# A nanobody against an MxaD family protein

The target, an MxaD family protein from Gammaproteobacteria: MKKIRIEKQIKCSADSLWELFADVTRSDWVPFANEIVLENNVRTFKMDGVGEIKEKIIEKDQANKSLTYSVIKSPAPLNHHLAKVTVLEDNNFSKLVWTSEVEPDEFEKLISDGMKSSIEMIKKILE

The starting binder, a 120-residue nanobody (VHH): QVQLQESGGGLVQAGGSLRLSCAASGSIVRGNNIGWYRQAPGKQRELVAAIALNGMAIYANSVKGRFTISRDNAANTVYLQMNSLKPEDTAVYYCNVEVVRKNEGKRRYWGQGTQVTVSS

Here is the predicted structure of the unmutated complex.
């Protein structure tokens, strides 16, 4: 199992950053993603060049601005995936803390690269 | 408005090479997601190669090792170098840019396409 942790300042309010993640069907910040459909706390979307992905929303904590989710179906044969986004205040800006657990270890780079690419899109949308 | 124009398609023998170009209006190649897609007759459009805005290149398995995507930010142009072409590479090739703007989100733009035909 590999663990990924990314911490990044985003030059927007914590409320704005949280709103982006809290809207679990919002796809404009996900590179190459098509429309996201939510059913029974599972969001489903297609990523071009990757395929269909299903993610279960495990917990959405509005008070602490955290979202926990897991990839439960993907073209990559993951044995385990668990991710958490936490939005913290950082003066007048925000700090994104984004973690993932991945098995098998060979998919660490795939997941990490996707998280980093998404952060660059988030910055372009919100900053 | 974003405009994309592909060029460089044509007829080529199997084993040959082509270089596709995509000229974009404005300075939109830098800092956005860029890609090449193709659509063969009777099939769905598929991603061939892309550069994510963080600079990472992505290739379809069927073209890995044979095709190379690149960009020239100063010329606002995206390229696809296609080597060792096969008849199954025959398709219309489309340039794509996912432009991300503050408060507007993501917008996807497509070119008109350029035909690539690979003869045996």
């Amino acid at each position: 199992m590999k663990k990924i942790r990314i911490e990044k300042q985003i030059k927007c309010s914590a409320d704005s950053l949280w709103e982006l993640f809290a809207d679990v069907t919002r796809s404009d910040w996900v590179p190459f993603a098509n429309e996201i459909v939510l059913e029974n706390n599972v969001r489903t979307f297609k990523m071009d060049g990757v395929g269909e992905i299903k993610e279960k929303i495990i917990e959405k904590d509005q008070a602490n601005k955290s979202l926990t989710y897991s990839v439960i179906k993907s073209p990559a044969p993951l044995n385990h995936h668990l991710a958490k986004v936490t939005v913290l205040e950082d003066n007048n800006f925000s700090k994104l803390v984004w973690t993932s657990e991945v098995e098998p270890d060979e998919f660490e780079k795939l997941i990490s690269d996707g998280m980093k690419s998404s952060i660059e899109m988030i910055k372009k949308i919100l900053e | 408005q974003v405009q994309l124009q592909e060029s460089g398609g044509g007829l080529v023998q199997a084993g040959g090479s082509l270089r596709l170009s995509c000229a974009a209006s404005g300075s939109i190649v830098r800092g956005n997601n860029i890609g090449w897609y193709r659509q063969a007759p009777g099939k769905q459009r598929e991603l061939v190669a892309a550069i994510a805005l963080n600079g990472m290149a992505i290739y379809a398995n069927s073209v890995k090792g044979r095709f190379t995507i690149s960009r020239d930010n100063a010329a606002n142009t995206v390229y696809l170098q296609m080597n060792s072409l096969k008849p199954e590479d025959t398709a219309v090739y489309y340039c794509n840019v996912e432009v991300v703007r503050k408060n507007e989100g993501k917008r996807r733009y497509w070119g008109q396409g350029t035909q690539v035909t690979v003869s045996s």

The site combines a target helix, running through D113, S117, E120, M121, K124 and I125, with target loops carrying D28, F32, N34 and D48. The binder's CDR2 lies against the earlier part of this helical stretch, while CDR1 and CDR3 meet its end. All three CDRs touch target F32, and framework residues Y37 and L47 cover target D48.

Numbering is sequential along each chain and follows no antibody scheme. All structures and binding outcomes here are predicted rather than measured. Each mutant is made from the incumbent, the best design so far, and compared with it.

## CDR3 and the base of CDR1

Substitution V100I is predicted to roughly match the incumbent. In CDR3, isoleucine rests against target M121, K124 and I125 just as valine does. Binder N54 gains a hydrogen bond to target S117, but neither this nor the extra carbon brings a clear advantage. The starting design stays.

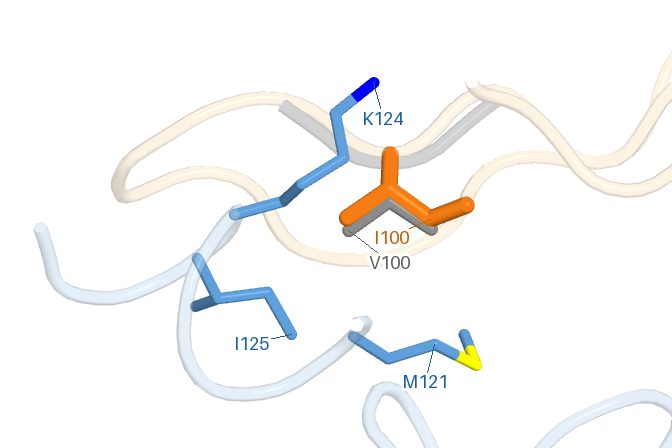
V100I beside target M121, K124 and I125, with the old side chain gray, the new one orange and target residues blue. These views use one predicted model apiece and draw its polar contacts as dashes; the text counts only contacts that most of the models share.

For binding to the target, G105S/R108L is predicted to be detrimental. Binder R108 hydrogen-bonds to target N34 and forms a salt bridge with target D48, and leucine can do neither. Serine at 105 loses glycine's faint contact, and binder K102 and N103 lose hydrogen bonds to the target backbone. Removing the charge pair is a plausible cause, though the two changes are not separated.

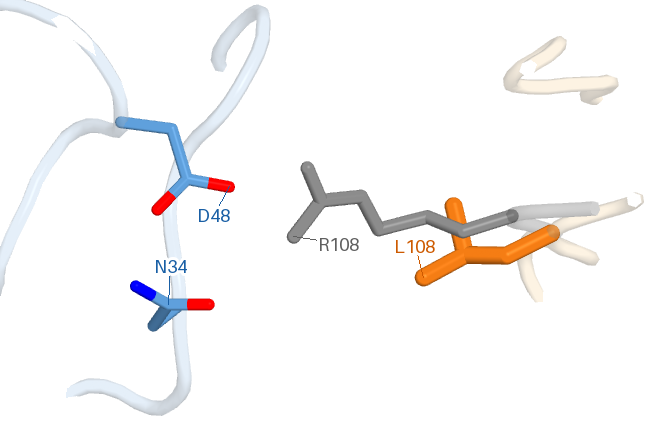
R108L with target N34 and D48.

I34L/V100I, compared with the incumbent, is predicted to enhance affinity. Binder I100 keeps the same helix partners, and the bond from binder N54 to target S117 reappears. Since V100I alone is neutral, the gain appears to need I34L, by itself or in combination. The contacts do not show why, as binder residue 34 only grazes target F32 in either form. Both changes carry forward.

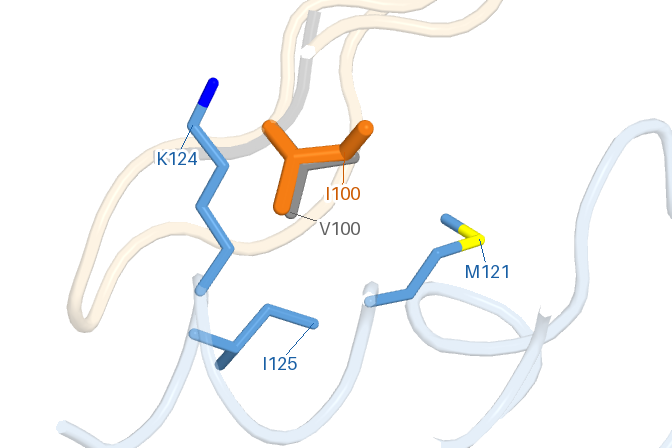
V100I with target M121, K124 and I125.

## CDR2 and the target's F32 loop

The modelled interface for M56L is better than the incumbent's. Both side chains sit in CDR2 against target D113, so no new partner accounts for the gain. Leucine is less flexible than methionine and may cost less to hold in place. M56L joins the incumbent.

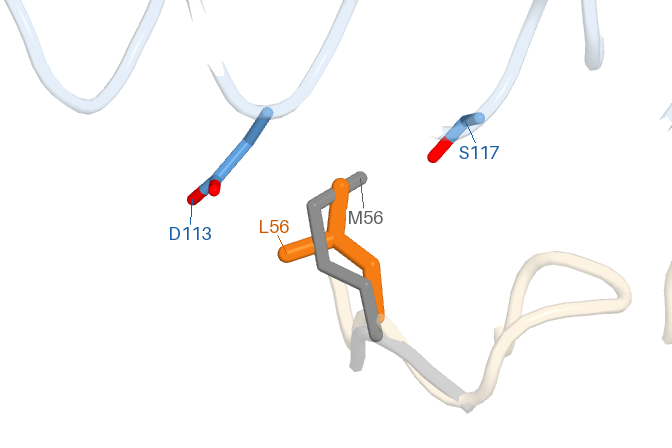
M56L with target D113 and S117.

With N33M/E98V present, the binder's hold is expected to loosen greatly. In the incumbent, N33 of CDR1 and E98 of CDR3 both lie against target F32, and E98 hydrogen-bonds to its backbone. Valine's side chain cannot make that bond. The mutant cannot be placed reliably on the target, so its contacts and each change's share of the loss are unknown.

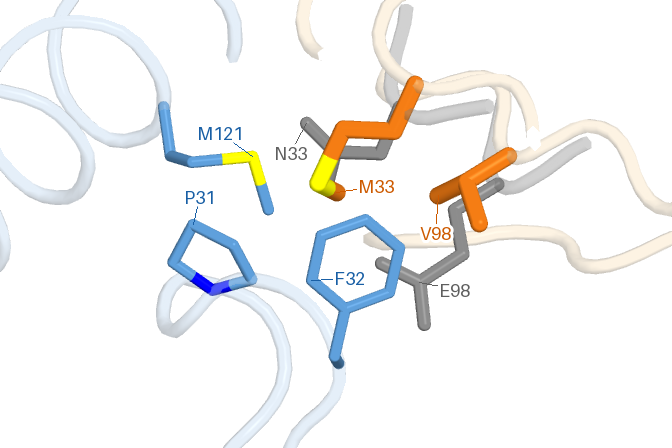
N33M/E98V laid onto the incumbent's pose, with target P31, F32 and M121.

## Along the target helix

Substitution set R30E/I100L is predicted to underperform the incumbent by a wide margin. Binder R30 only brushes target K124, and glutamate there finds no lasting partner. L100 keeps target M121 and K124 but loses I125. Binder N32 and N103 also lose their hydrogen bonds to the helix, and binder K106 leaves target M121. This pair alone cannot show which change is responsible.

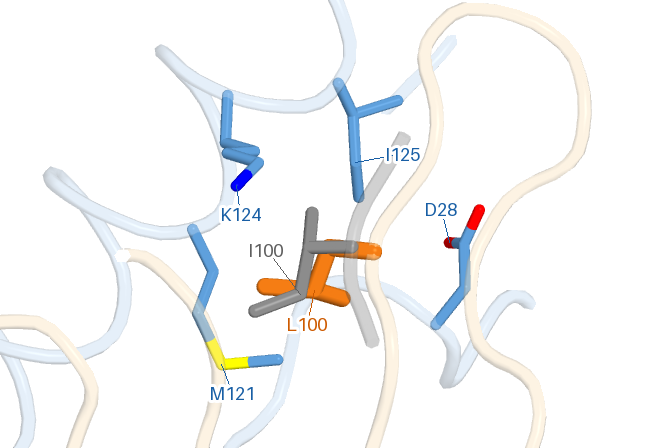
I100L with target D28, M121, K124 and I125.

For predicted binding, I100L alone is strongly detrimental, so a large loss does not require R30E. Leucine here still reaches target M121, K124 and I125, but binder K106 again leaves target M121, and binder R108 loses its bond to target N34. Valine and isoleucine both branch at the beta carbon, next to the backbone, whereas leucine branches farther out. That shape may help position the rest of CDR3.

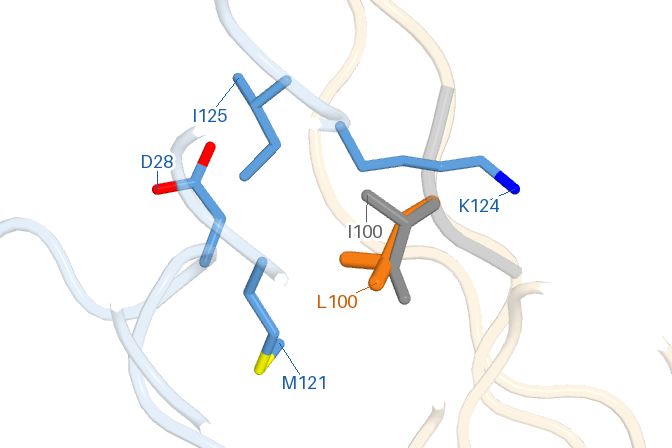
I100L among target D28, M121, K124 and I125.

Relative to the incumbent, N54D/A57L is predicted to raise affinity. In CDR2, aspartate preserves asparagine's hydrogen bond to target S117 and its packing against target S117 and E120. Binder residue 57 has no stable target contact before or after. A charged acceptor might strengthen the bond to serine, or leucine might steady CDR2, but neither change is isolated. Both carry forward.

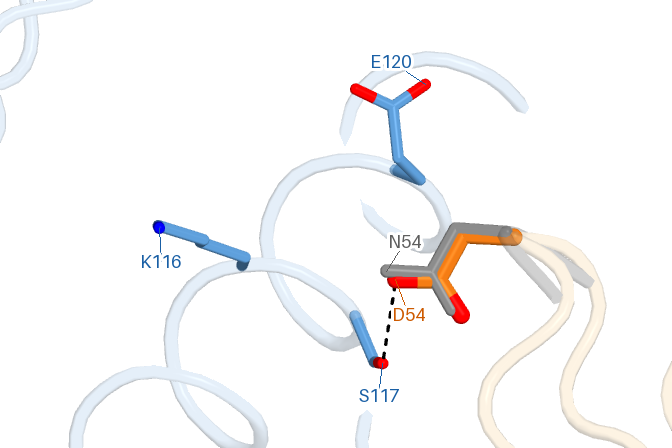
N54D with target K116, S117 and E120.

## Between the helix and the loops

The computed interface for G31I/E98R is far worse than the incumbent's. Binder G31 normally bonds through its backbone to target K124, while binder E98 bonds to the backbone of target F32. Isoleucine restricts backbone freedom, and arginine replaces a negative acceptor with a longer, positive donor. Either could disrupt the fit, but the mutant yields no dependable bound arrangement to inspect.

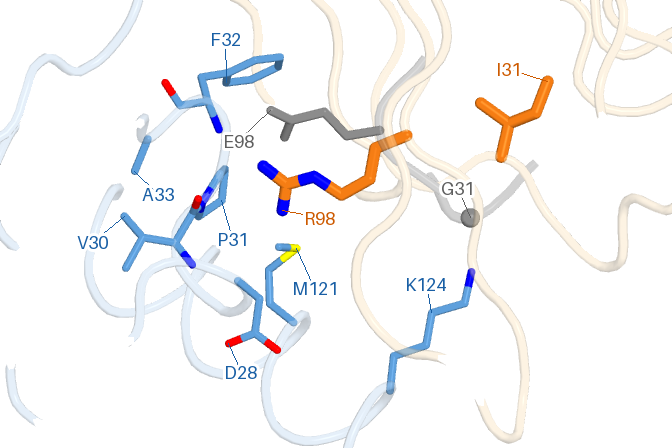
G31I/E98R laid onto the incumbent's pose, with target residues including P31, F32, A33 and K124.

Provided L53R/G105L is present, the modelled hold loosens sharply. Binder L53 lies against target E120 and M121. Arginine keeps these partners and bonds to the E120 backbone, but it also brings positive charge close to target K124. L105 has no lasting contact. Although binder D54 gains a bond to the target S117 backbone, binder G31 loses its bond to target K124 and binder K106 leaves target M121. Repulsion and lost contacts may outweigh the added hydrogen bonds.

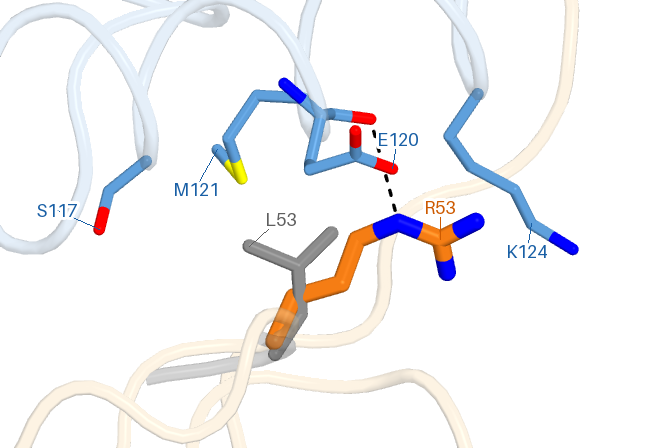
L53R with target S117, E120, M121 and K124.

Substitution I100Y underperforms the incumbent in the prediction. Tyrosine retains target M121 and I125 but loses K124. Binder N33 picks up target P31, while binder K102, N103 and K106 give up contacts with target E127, I125 and M121, respectively. The large ring seems to unsettle CDR3, consistent with a preference for compact beta-branched residues here.

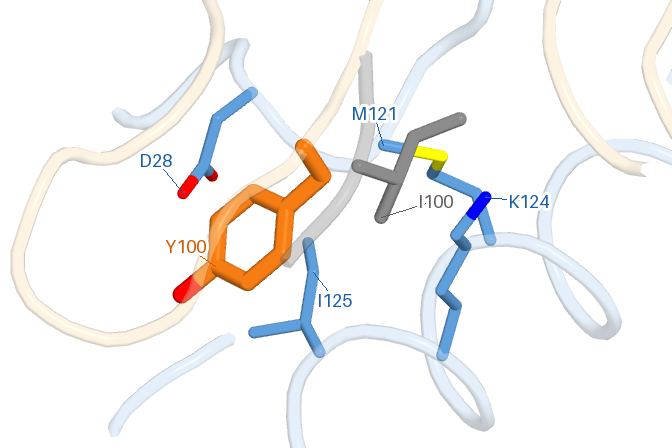
I100Y with target D28, M121, K124 and I125.

For binding, G105L alone is computed to be detrimental. Glycine lightly touches target D28 and I125, leucine brushes only D28, and binder K106 loses target M121. Glycine may permit a CDR3 turn that both leucine and serine disfavor. The loss is smaller than with L53R/G105L, suggesting that L53R adds a penalty in that pair.

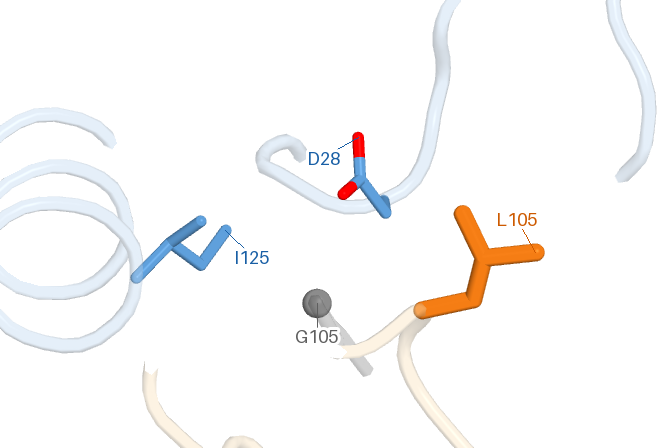
G105L with target D28 and I125.

A52G/I100Y, compared with the incumbent, is predicted to reduce affinity greatly. Removing the binder's A52 methyl group ends its faint contact with target F32 and S117. Y100 now keeps isoleucine's helix partners and bonds to the target D28 backbone. Binder N33 and I58 gain packing, yet binder K106 again loses target M121. The result is worse than for I100Y alone, which implicates A52G, perhaps through a more mobile CDR2.

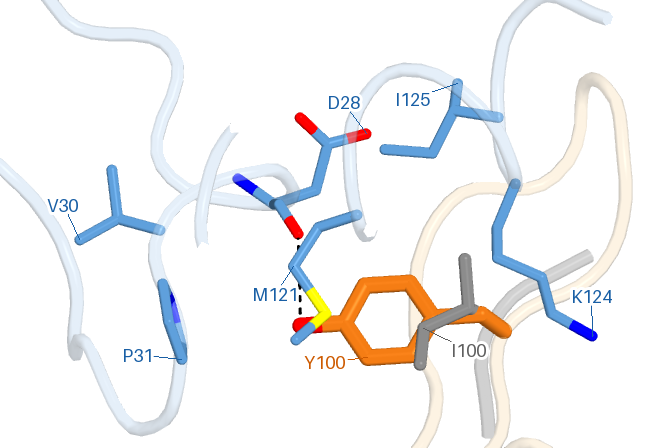
I100Y with target D28, V30, P31, M121, K124 and I125.

## Around target F32

The modelled interface for I58T is about equal to the incumbent's. The smaller, polar threonine gives up packing against target F32 and only skims target G49, while binder N33 gains target P31. The isoleucine contact appears dispensable, or its loss is offset. The incumbent keeps I58.

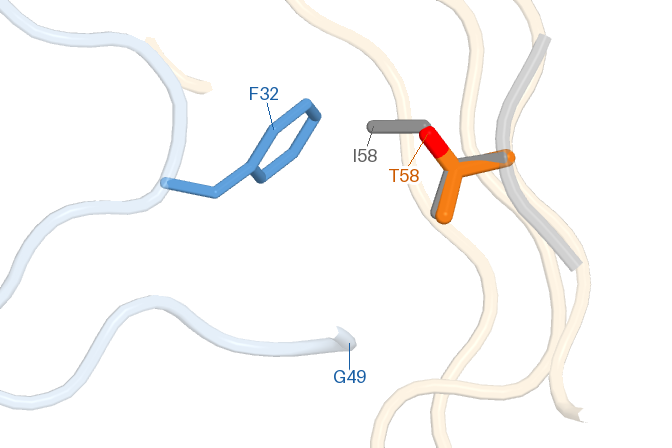
I58T with target F32 and G49.

With E98W/K106I present, the binder's hold is predicted to become much looser. Tryptophan still lies against target F32 but lacks glutamate's bond to its backbone. Isoleucine keeps only packing against target D28, losing lysine's contact with target M121 and the bonds to the backbone of target D28, V30 and A33. Binder N103 and R108 lose hydrogen bonds too. Hydrophobic bulk seems a poor substitute for polar groups facing a loop backbone, though neither change can be blamed alone.

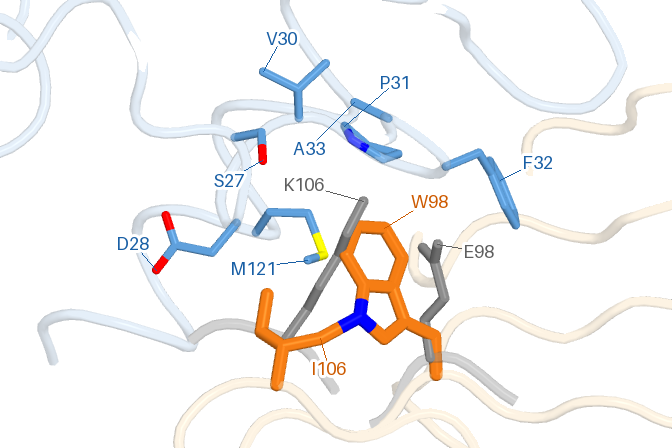
E98W/K106I with target residues including D28, V30, F32, A33 and M121.

## The whole interface

The best design carries I34L/N54D/M56L/A57L/V100I and is predicted to bind far better than the start, with a confidently modelled interface.

Its sequence: QVQLQESGGGLVQAGGSLRLSCAASGSIVRGNNLGWYRQAPGKQRELVAAIALDGLLIYANSVKGRFTISRDNAANTVYLQMNSLKPEDTAVYYCNVEVIRKNEGKRRYWGQGTQVTVSS

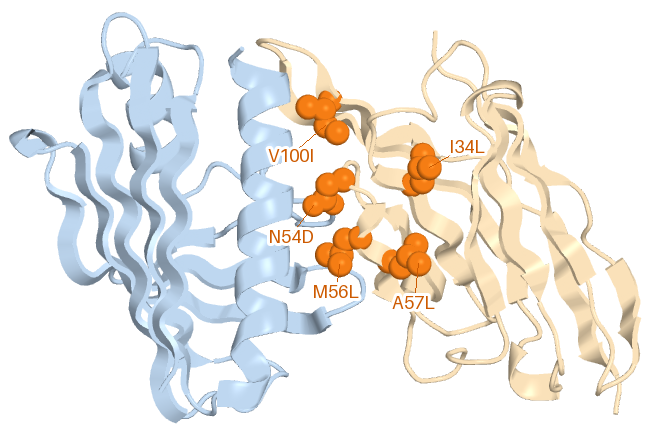
The final complex, with the target pale blue, the binder pale orange and side chains that differ from the start as orange spheres.

The predictions favor a binder that meets the target's loops with polar side chains: E98 for the backbone of target F32, K106 for the backbone of target V30 and A33, and R108 for target N34 and D48. Evidence for each comes from contacts and paired changes. Packing between binder K106 and target M121 also looks worth preserving, since it disappears in many of the poorer mutants.

Against the helix, the predictions favor beta-branched isoleucine or valine at binder position 100, leucine at 53 and 56, and a small hydrogen-bond acceptor at 54. Binder D54 is supported together with L57, and L34 together with I100. Position 58 tolerates threonine.

They argue against leucine or tyrosine at binder position 100, a positive charge at 53 beside target K124, replacing binder G105, and trimming binder A52 to glycine. An added hydrogen bond is no assurance of better predicted binding when the surrounding contacts suffer.